User: What is the target, and where does the binder sit?

Target sequence: MISPEYIVGLTDGEGSFCMHLSQNATRRNKAEFRFFLKLIEDDKPILDELKRYFGCGNVYFQKDNRPNHHHCYRYEVSNRNELWNIIVPFFKKHCLQLVTKKRDFDLFSKALAIVMESEEYSDRMTELVSIRDLMHRSSPGAGNPLAVVGT

Starting design: MMTDEQYQQHQEAQELDWALDDAFEALDESLFTPEELAERDRLLDEKDRILARYEKGRGTRRHARRFRRIARRLIRLLRRIERRAQ

In silico complex, binder last:
Amino acid sequence: MISPEYIVGLTDGEGSFCMHLSQNATRRNKAEFRFFLKLIEDDKPILDELKRYFGCGNVYFQKDNRPNHHHCYRYEVSNRNELWNIIVPFFKKHCLQLVTKKRDFDLFSKALAIVMESEEYSDRMTELVSIRDLMHRSSPGAGNPLAVVGT
Amino acid sequence: MMTDEQYQQHQEAQELDWALDDAFEALDESLFTPEELAERDRLLDEKDRILARYEKGRGTRRHARRFRRIARRLIRLLRRIERRAQ
């Protein structure tokens, strides 16, 4: 069984806390959250252990379309209840060590709390946008998805 | 219980969804004709319905194909507006 300290170290290096907001007035406003780790496929067994440890999330294949890059697997949790009741409490108890990762986690947790406090968070969108703008922007993992499909 | 294929299809659709939403949000709506805005909104709504099916574990290969077709149409519209803005 992998340890909490190992999970924190792995997440410091490879973890991502992501939020996406939609402000398009003609769409239902959405705030979506993801916690994930992406590793080369040889390292898939550790992702399976994360799923076992947390008791939630999914491990799935992620094709890398870039030349000379390995294909990857991703462990991901995107369910709000699982994020709020399992992932956030874990990293509050077992603190991330890298300053930038801890800051992103704290902002992620703050934004998720806003969404969990109200069924109708549309009047909180300005606050959510401010949090998003403070978060470190993650690099794309598999290139630009619009370029792949747009042919 | 979702299959590996269903998870893969859902993840790919979600990446496209986020990228498309960001791209259209960045554009000034005054650059669109009313017909183009209606087309955008219709396609975005249909895309959202497909994502909802995947969220409920009901996504199929037919849904994945339809999602990709919708995405291509949205990308073509996006490119048309971008060219007009130059």

Reply: The target is a LAGLIDADG homing endonuclease domain-containing protein from the Patescibacteria group. Its site spans several strands, a loop from Ser22 to Lys30, and a helical patch around Leu146. The 86-residue minibinder lays its first helix across the site, with its second by the loop and its third by the patch. All structures and effects on binding here are computed estimates, not measurements.

User: Is complex formation favoured or disfavoured by changing the binder's Asp21 to Tyr?

Reply: Disfavoured, in the prediction. Asp21, on the first helix, forms a salt bridge with target Arg27 and a hydrogen bond with target Ser22. A bulky, neutral ring probably cannot replace these, though the mutant has no reliable pose to inspect. The starting design remains the reference.

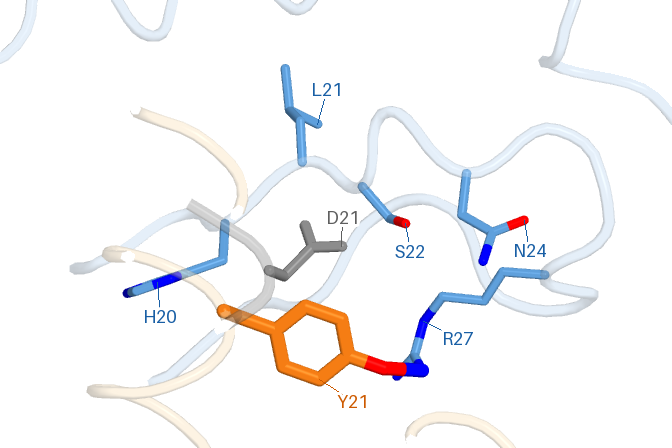
Asp21 to Tyr, with the old side chain gray, the new one orange, and target residues including Ser22 and Arg27 blue. Each close-up shows one of several predicted models, with close polar atoms joined by dashes; the text goes by what most predictions agree on, which may be fewer bonds.

User: What is the predicted binding consequence of Glu25 to Tyr?

Reply: Improvement. Glu25, on the first helix, hydrogen bonds to target Gln23, whereas tyrosine rests against both Gln23 and Asn24. The ring may cover this loop better, but the binder also shifts, bringing its Trp18 against target Leu21, Ser22 and Arg27. This mutant becomes the reference.

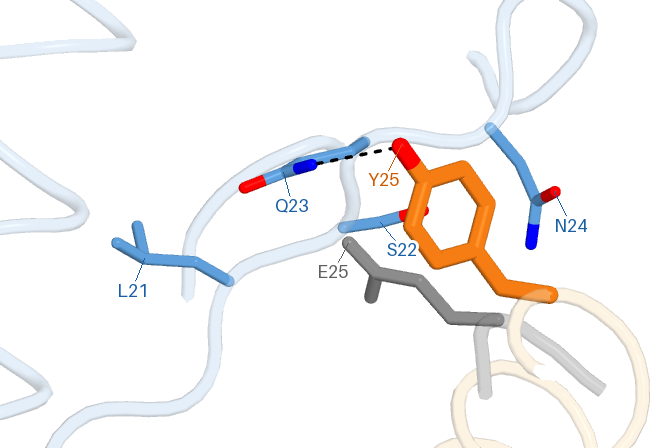
Glu25 to Tyr beside target Gln23 and Asn24.

User: Would Met1 to Pro disrupt binding?

Reply: No, it is predicted to enhance binding. The methionine at the binder's tip has no lasting target contact, and proline only grazes target Asn58, so the contacts do not explain the gain. Pro1 is carried forward.

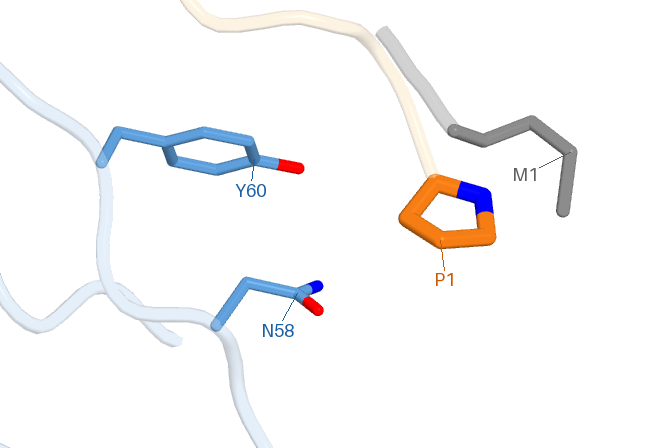
Met1 to Pro near target Asn58 and Tyr60, with the old binder laid onto the new pose.

User: Will the target be bound less tightly after Gln11 to Asp?

Reply: Yes, less tightly, as modelled. Gln11, on the first helix, only brushes target Arg34 and Arg74. Aspartate forms salt bridges with both but also sits near the target's negative Glu76. Repulsion may contribute, as may the rearranged packing of binder Trp18. The reference stands.

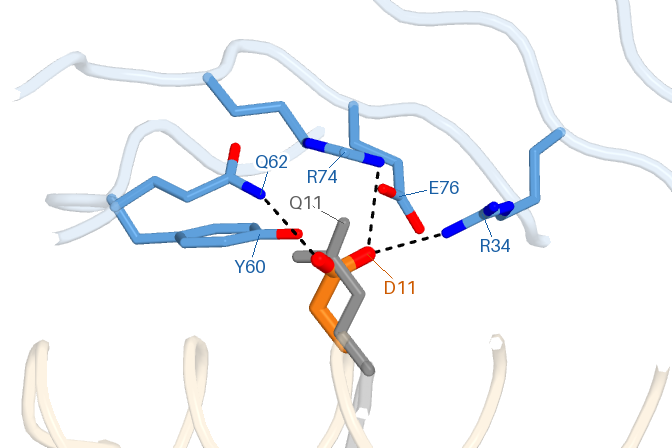
Gln11 to Asp among target Arg34, Arg74 and Glu76.

User: How does Asp21 to Ser affect the thermodynamic favourability of binding?

Reply: It is predicted to go down sharply. In the reference, Asp21 hydrogen bonds to target Ser22 and Asn24 and pairs with target Arg27. Serine keeps none of this and scarcely reaches target His20, presumably because it is short and uncharged. Asp21 stays.

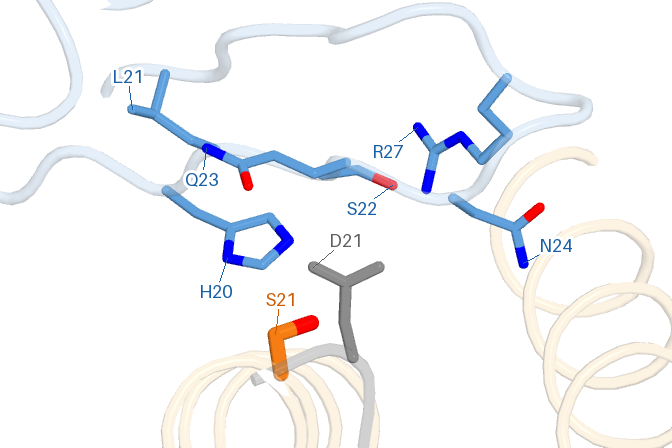
Asp21 to Ser beside target Ser22, Asn24 and Arg27.

User: Do Trp18 to His and Ala23 to Met together favour or disfavour complex formation?

Reply: They strongly disfavour it in the prediction. On the first helix, Trp18 lies across target residues including His20, Leu21 and Lys30 and hydrogen bonds to target Glu32, while Ala23 skims target Leu146. The mutant cannot be placed reliably. Losing the broad indole is a plausible cause, but this pair alone cannot show that. Neither is kept.

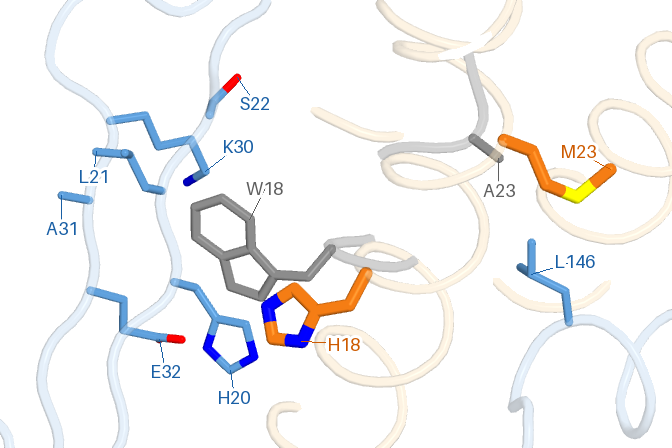
Trp18 to His and Ala23 to Met, laid onto the reference pose, with target His20, Glu32 and Leu146.

User: How would you sum up the effect of Asp17 to Glu on binding?

Reply: A steep predicted decline. Asp17, on the first helix, forms a salt bridge with target Arg27, and with glutamate no dependable pose emerges. The charge is unchanged, which suggests that side-chain length and fit matter here. Asp17 stays.

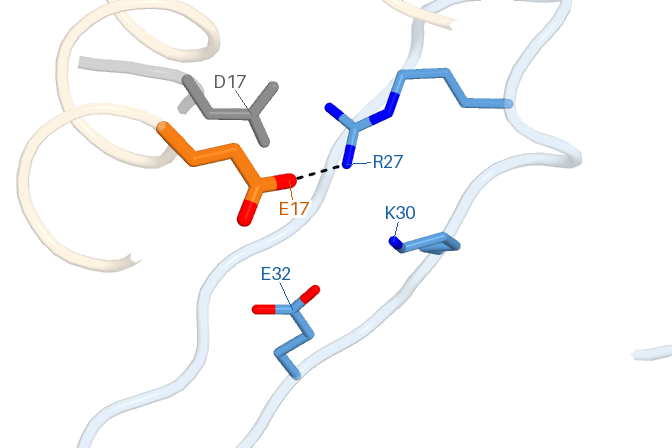
Asp17 to Glu near target Arg27, Lys30 and Glu32.

User: Would Asp4 to Leu with Gln11 to Asn disrupt binding?

Reply: Yes, binding is expected to weaken. Asp4, early in the first helix, hydrogen bonds to the backbone of target Phe61; leucine gives this up and leans on target Tyr60. Asn11 gains hydrogen bonds to target Tyr60 and Glu76, while binder Trp18 loses some contacts. Either mutation could be responsible, and both are dropped.

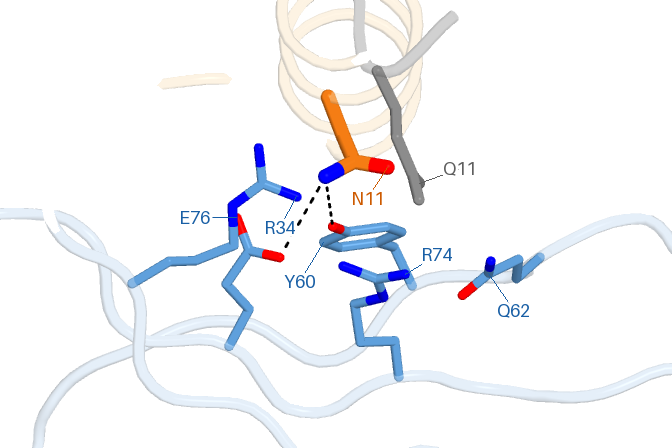
Gln11 to Asn with target Tyr60 and Glu76.

User: Will the target be held less tightly with Ala23 to Met alone?

Reply: Yes, the prediction is for looser binding. Methionine meets target Leu146 more fully than alanine does, but binder Ile75 loses target Val149 and Gly150, perhaps through crowding. The loss is milder than when Trp18 also changes, suggesting that His18 adds harm of its own. Ala23 stays.

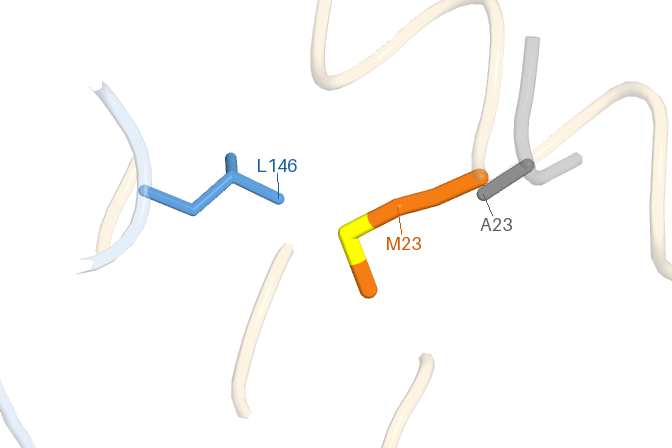
Ala23 to Met beside target Leu146.

User: What does Ala71 to Val do to the thermodynamic favourability of binding?

Reply: It is essentially unaffected, as computed. On the third helix, valine turns a glancing contact with target Val149 into a fuller one, but binder Arg72 loses its contact with that same residue. The changes may cancel, and the reference keeps Ala71.

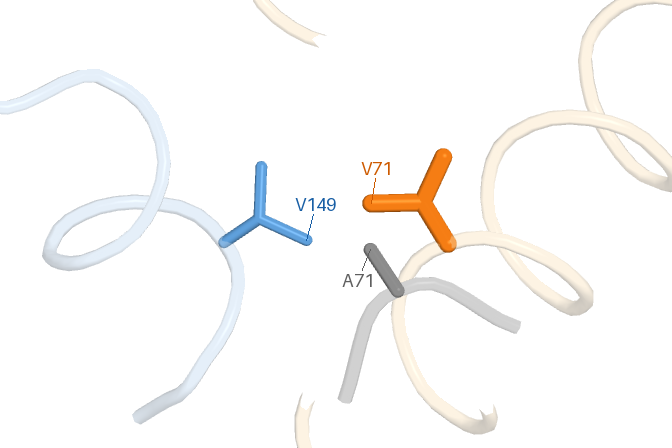
Ala71 to Val beside target Val149.

User: Is complex formation favoured or disfavoured by Ala19 to Phe with Ile75 to Gln?

Reply: Strongly disfavoured, by prediction. Ala19, on the first helix, sits against target Leu146, and phenylalanine extends to target Asn144 and Pro145. Ile75, on the third, covers target Leu146, Val149 and Gly150, while glutamine retains only Leu146. Either added bulk or a polar group on this hydrophobic patch could be costly. Neither is kept.

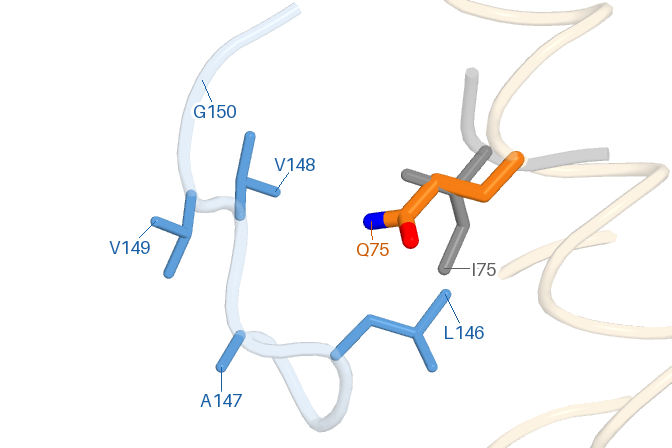
Ile75 to Gln with target Leu146, Val149 and Gly150.

User: Briefly, what is the binding consequence of Asp4 to Trp with Asp17 to Trp?

Reply: A large predicted decline. The aspartates bond to the target's Phe61 backbone and Arg27 respectively, and the mutant has no trustworthy pose. Large neutral rings probably suit these polar partners poorly, though the two effects cannot be separated. The reference is unchanged.

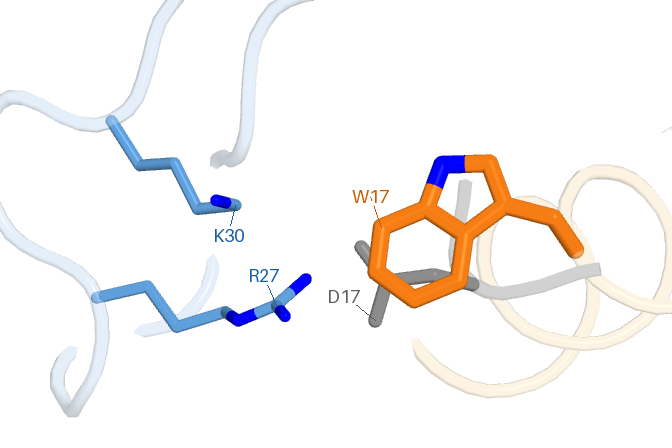
Asp17 to Trp, laid onto the reference pose, near target Arg27 and Lys30.

User: Would Lys47 to Ala with Lys56 to Ser disrupt binding?

Reply: No, predicted binding is greatly enhanced. Both lie on the second helix. Lys47 puts a positive charge near target Arg27, whereas alanine is neutral and just brushes it; position 56 has no persistent contact either way. Binder Asp17 gains a salt bridge to target Lys30, and binder Tyr7 a hydrogen bond to target Arg74. Relief of repulsion is a likely explanation, though neither mutation is tested alone. Both enter the reference.

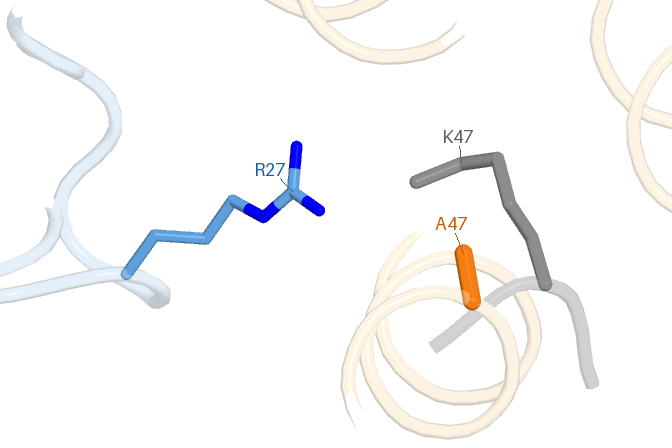
Lys47 to Ala beside target Arg27.

User: Will the target be bound less tightly after Leu44 to Ser?

Reply: Yes, far less tightly, as modelled. Leu44, on the second helix, lies against target Arg27, which serine hardly reaches, and binder Gln14 loses its hold on target Glu32. Leucine may help position the arginine for its salt bridges. Leu44 stays.

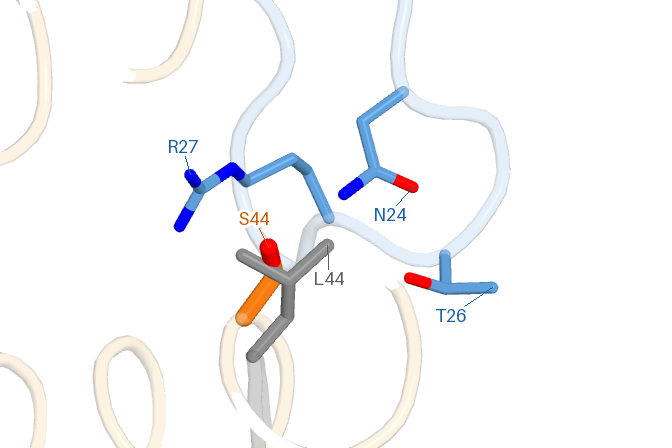
Leu44 to Ser near target Asn24 and Arg27.

User: On the present reference, how does Asp21 to Tyr affect the favourability of binding?

Reply: It goes down steeply in the prediction. The aspartate still ties together target Ser22, Asn24 and Arg27, and tyrosine again leaves the pose uncertain. The mutations adopted so far do not appear to make Asp21 dispensable, and it is retained.

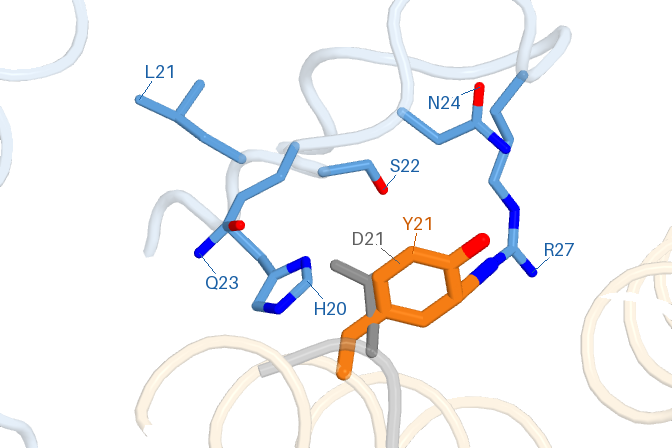
Asp21 to Tyr with target Ser22, Asn24 and Arg27.

User: Do Tyr25 to His and Asp41 to Gln favour or disfavour the complex?

Reply: They are predicted to disfavour it heavily. His25 keeps tyrosine's hydrogen bond to target Gln23 but loses contact with target Asn24. On the second helix, Gln41 touches target Thr26 as aspartate does and adds a hydrogen bond. The smaller ring may cover the loop less well, but either mutation could be at fault. Both are dropped.

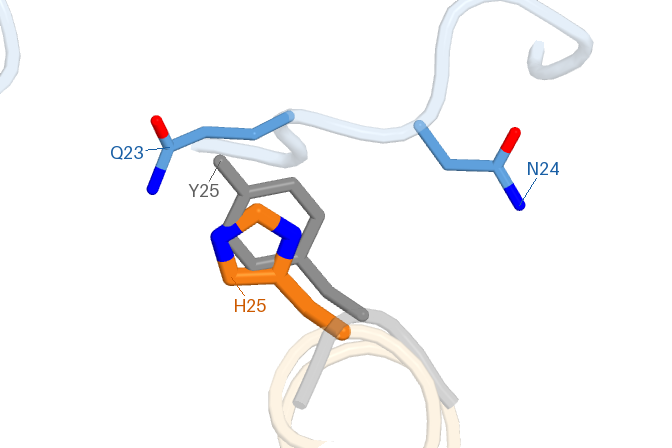
Tyr25 to His beside target Gln23 and Asn24.

User: In short, what follows for binding from Asp21 to Ser with Leu37 to Asn?

Reply: A severe predicted decline. Ser21 loses the aspartate's bonds to the target loop, and the binder shifts, parting its Asp4 from target Phe61. Position 37, on the second helix, has no stable target contact before or after. The earlier Ser21 result suggests that mutation could suffice, though Asn37 may contribute. The reference stands.

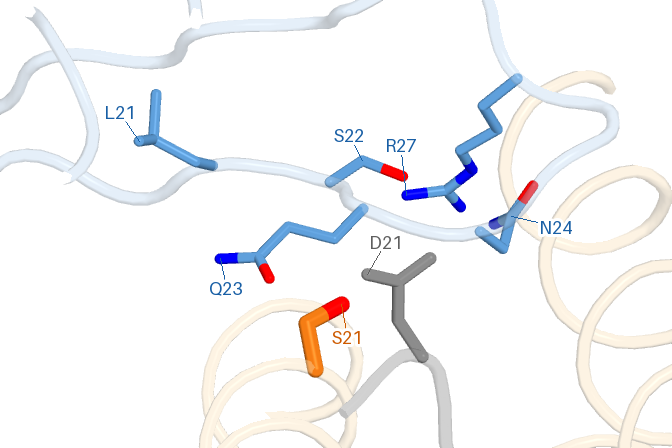
Asp21 to Ser near target Leu21, Ser22 and Arg27.

User: Which design is best overall?

Reply: The one carrying Met1 to Pro, Glu25 to Tyr, Lys47 to Ala and Lys56 to Ser. It is predicted to bind far better than the start, with a confidently modelled interface.

Final design: PMTDEQYQQHQEAQELDWALDDAFYALDESLFTPEELAERDRLLDEADRILARYESGRGTRRHARRFRRIARRLIRLLRRIERRAQ

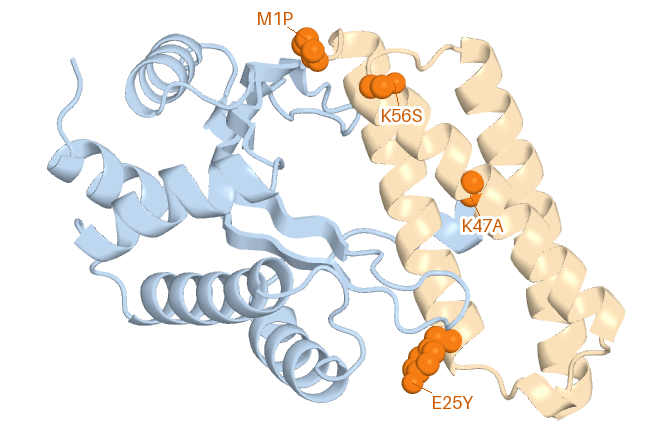
The whole final complex, with the target pale blue, the binder pale orange, and side chains that differ from the start as orange spheres.

User: What does this target want from a binder?

Reply: The predictions favour acidic side chains around target Arg27 and Lys30, supplied by binder Asp17, Asp21 and Asp48, with Leu44 resting against the arginine and probably no positive charge at binder position 47. Every replacement tried for Asp17 or Asp21 fares worse, even glutamate at 17.

They also favour broad aromatics on the binder's first helix: Trp18 across the target's strands, and Tyr25 against its Gln23 and Asn24. The target's hydrophobic patch around Leu146 and Val149 is met by binder Leu16, Ala19, Leu20 and Ile75, and the mutants that add bulk nearby bring no gain.

The changes to avoid are shrinking Leu44, enlarging Ala23 to methionine, and shortening Gln11 to aspartate. As the last two show, a mutation can gain contacts of its own while established ones elsewhere are lost and predicted binding falls.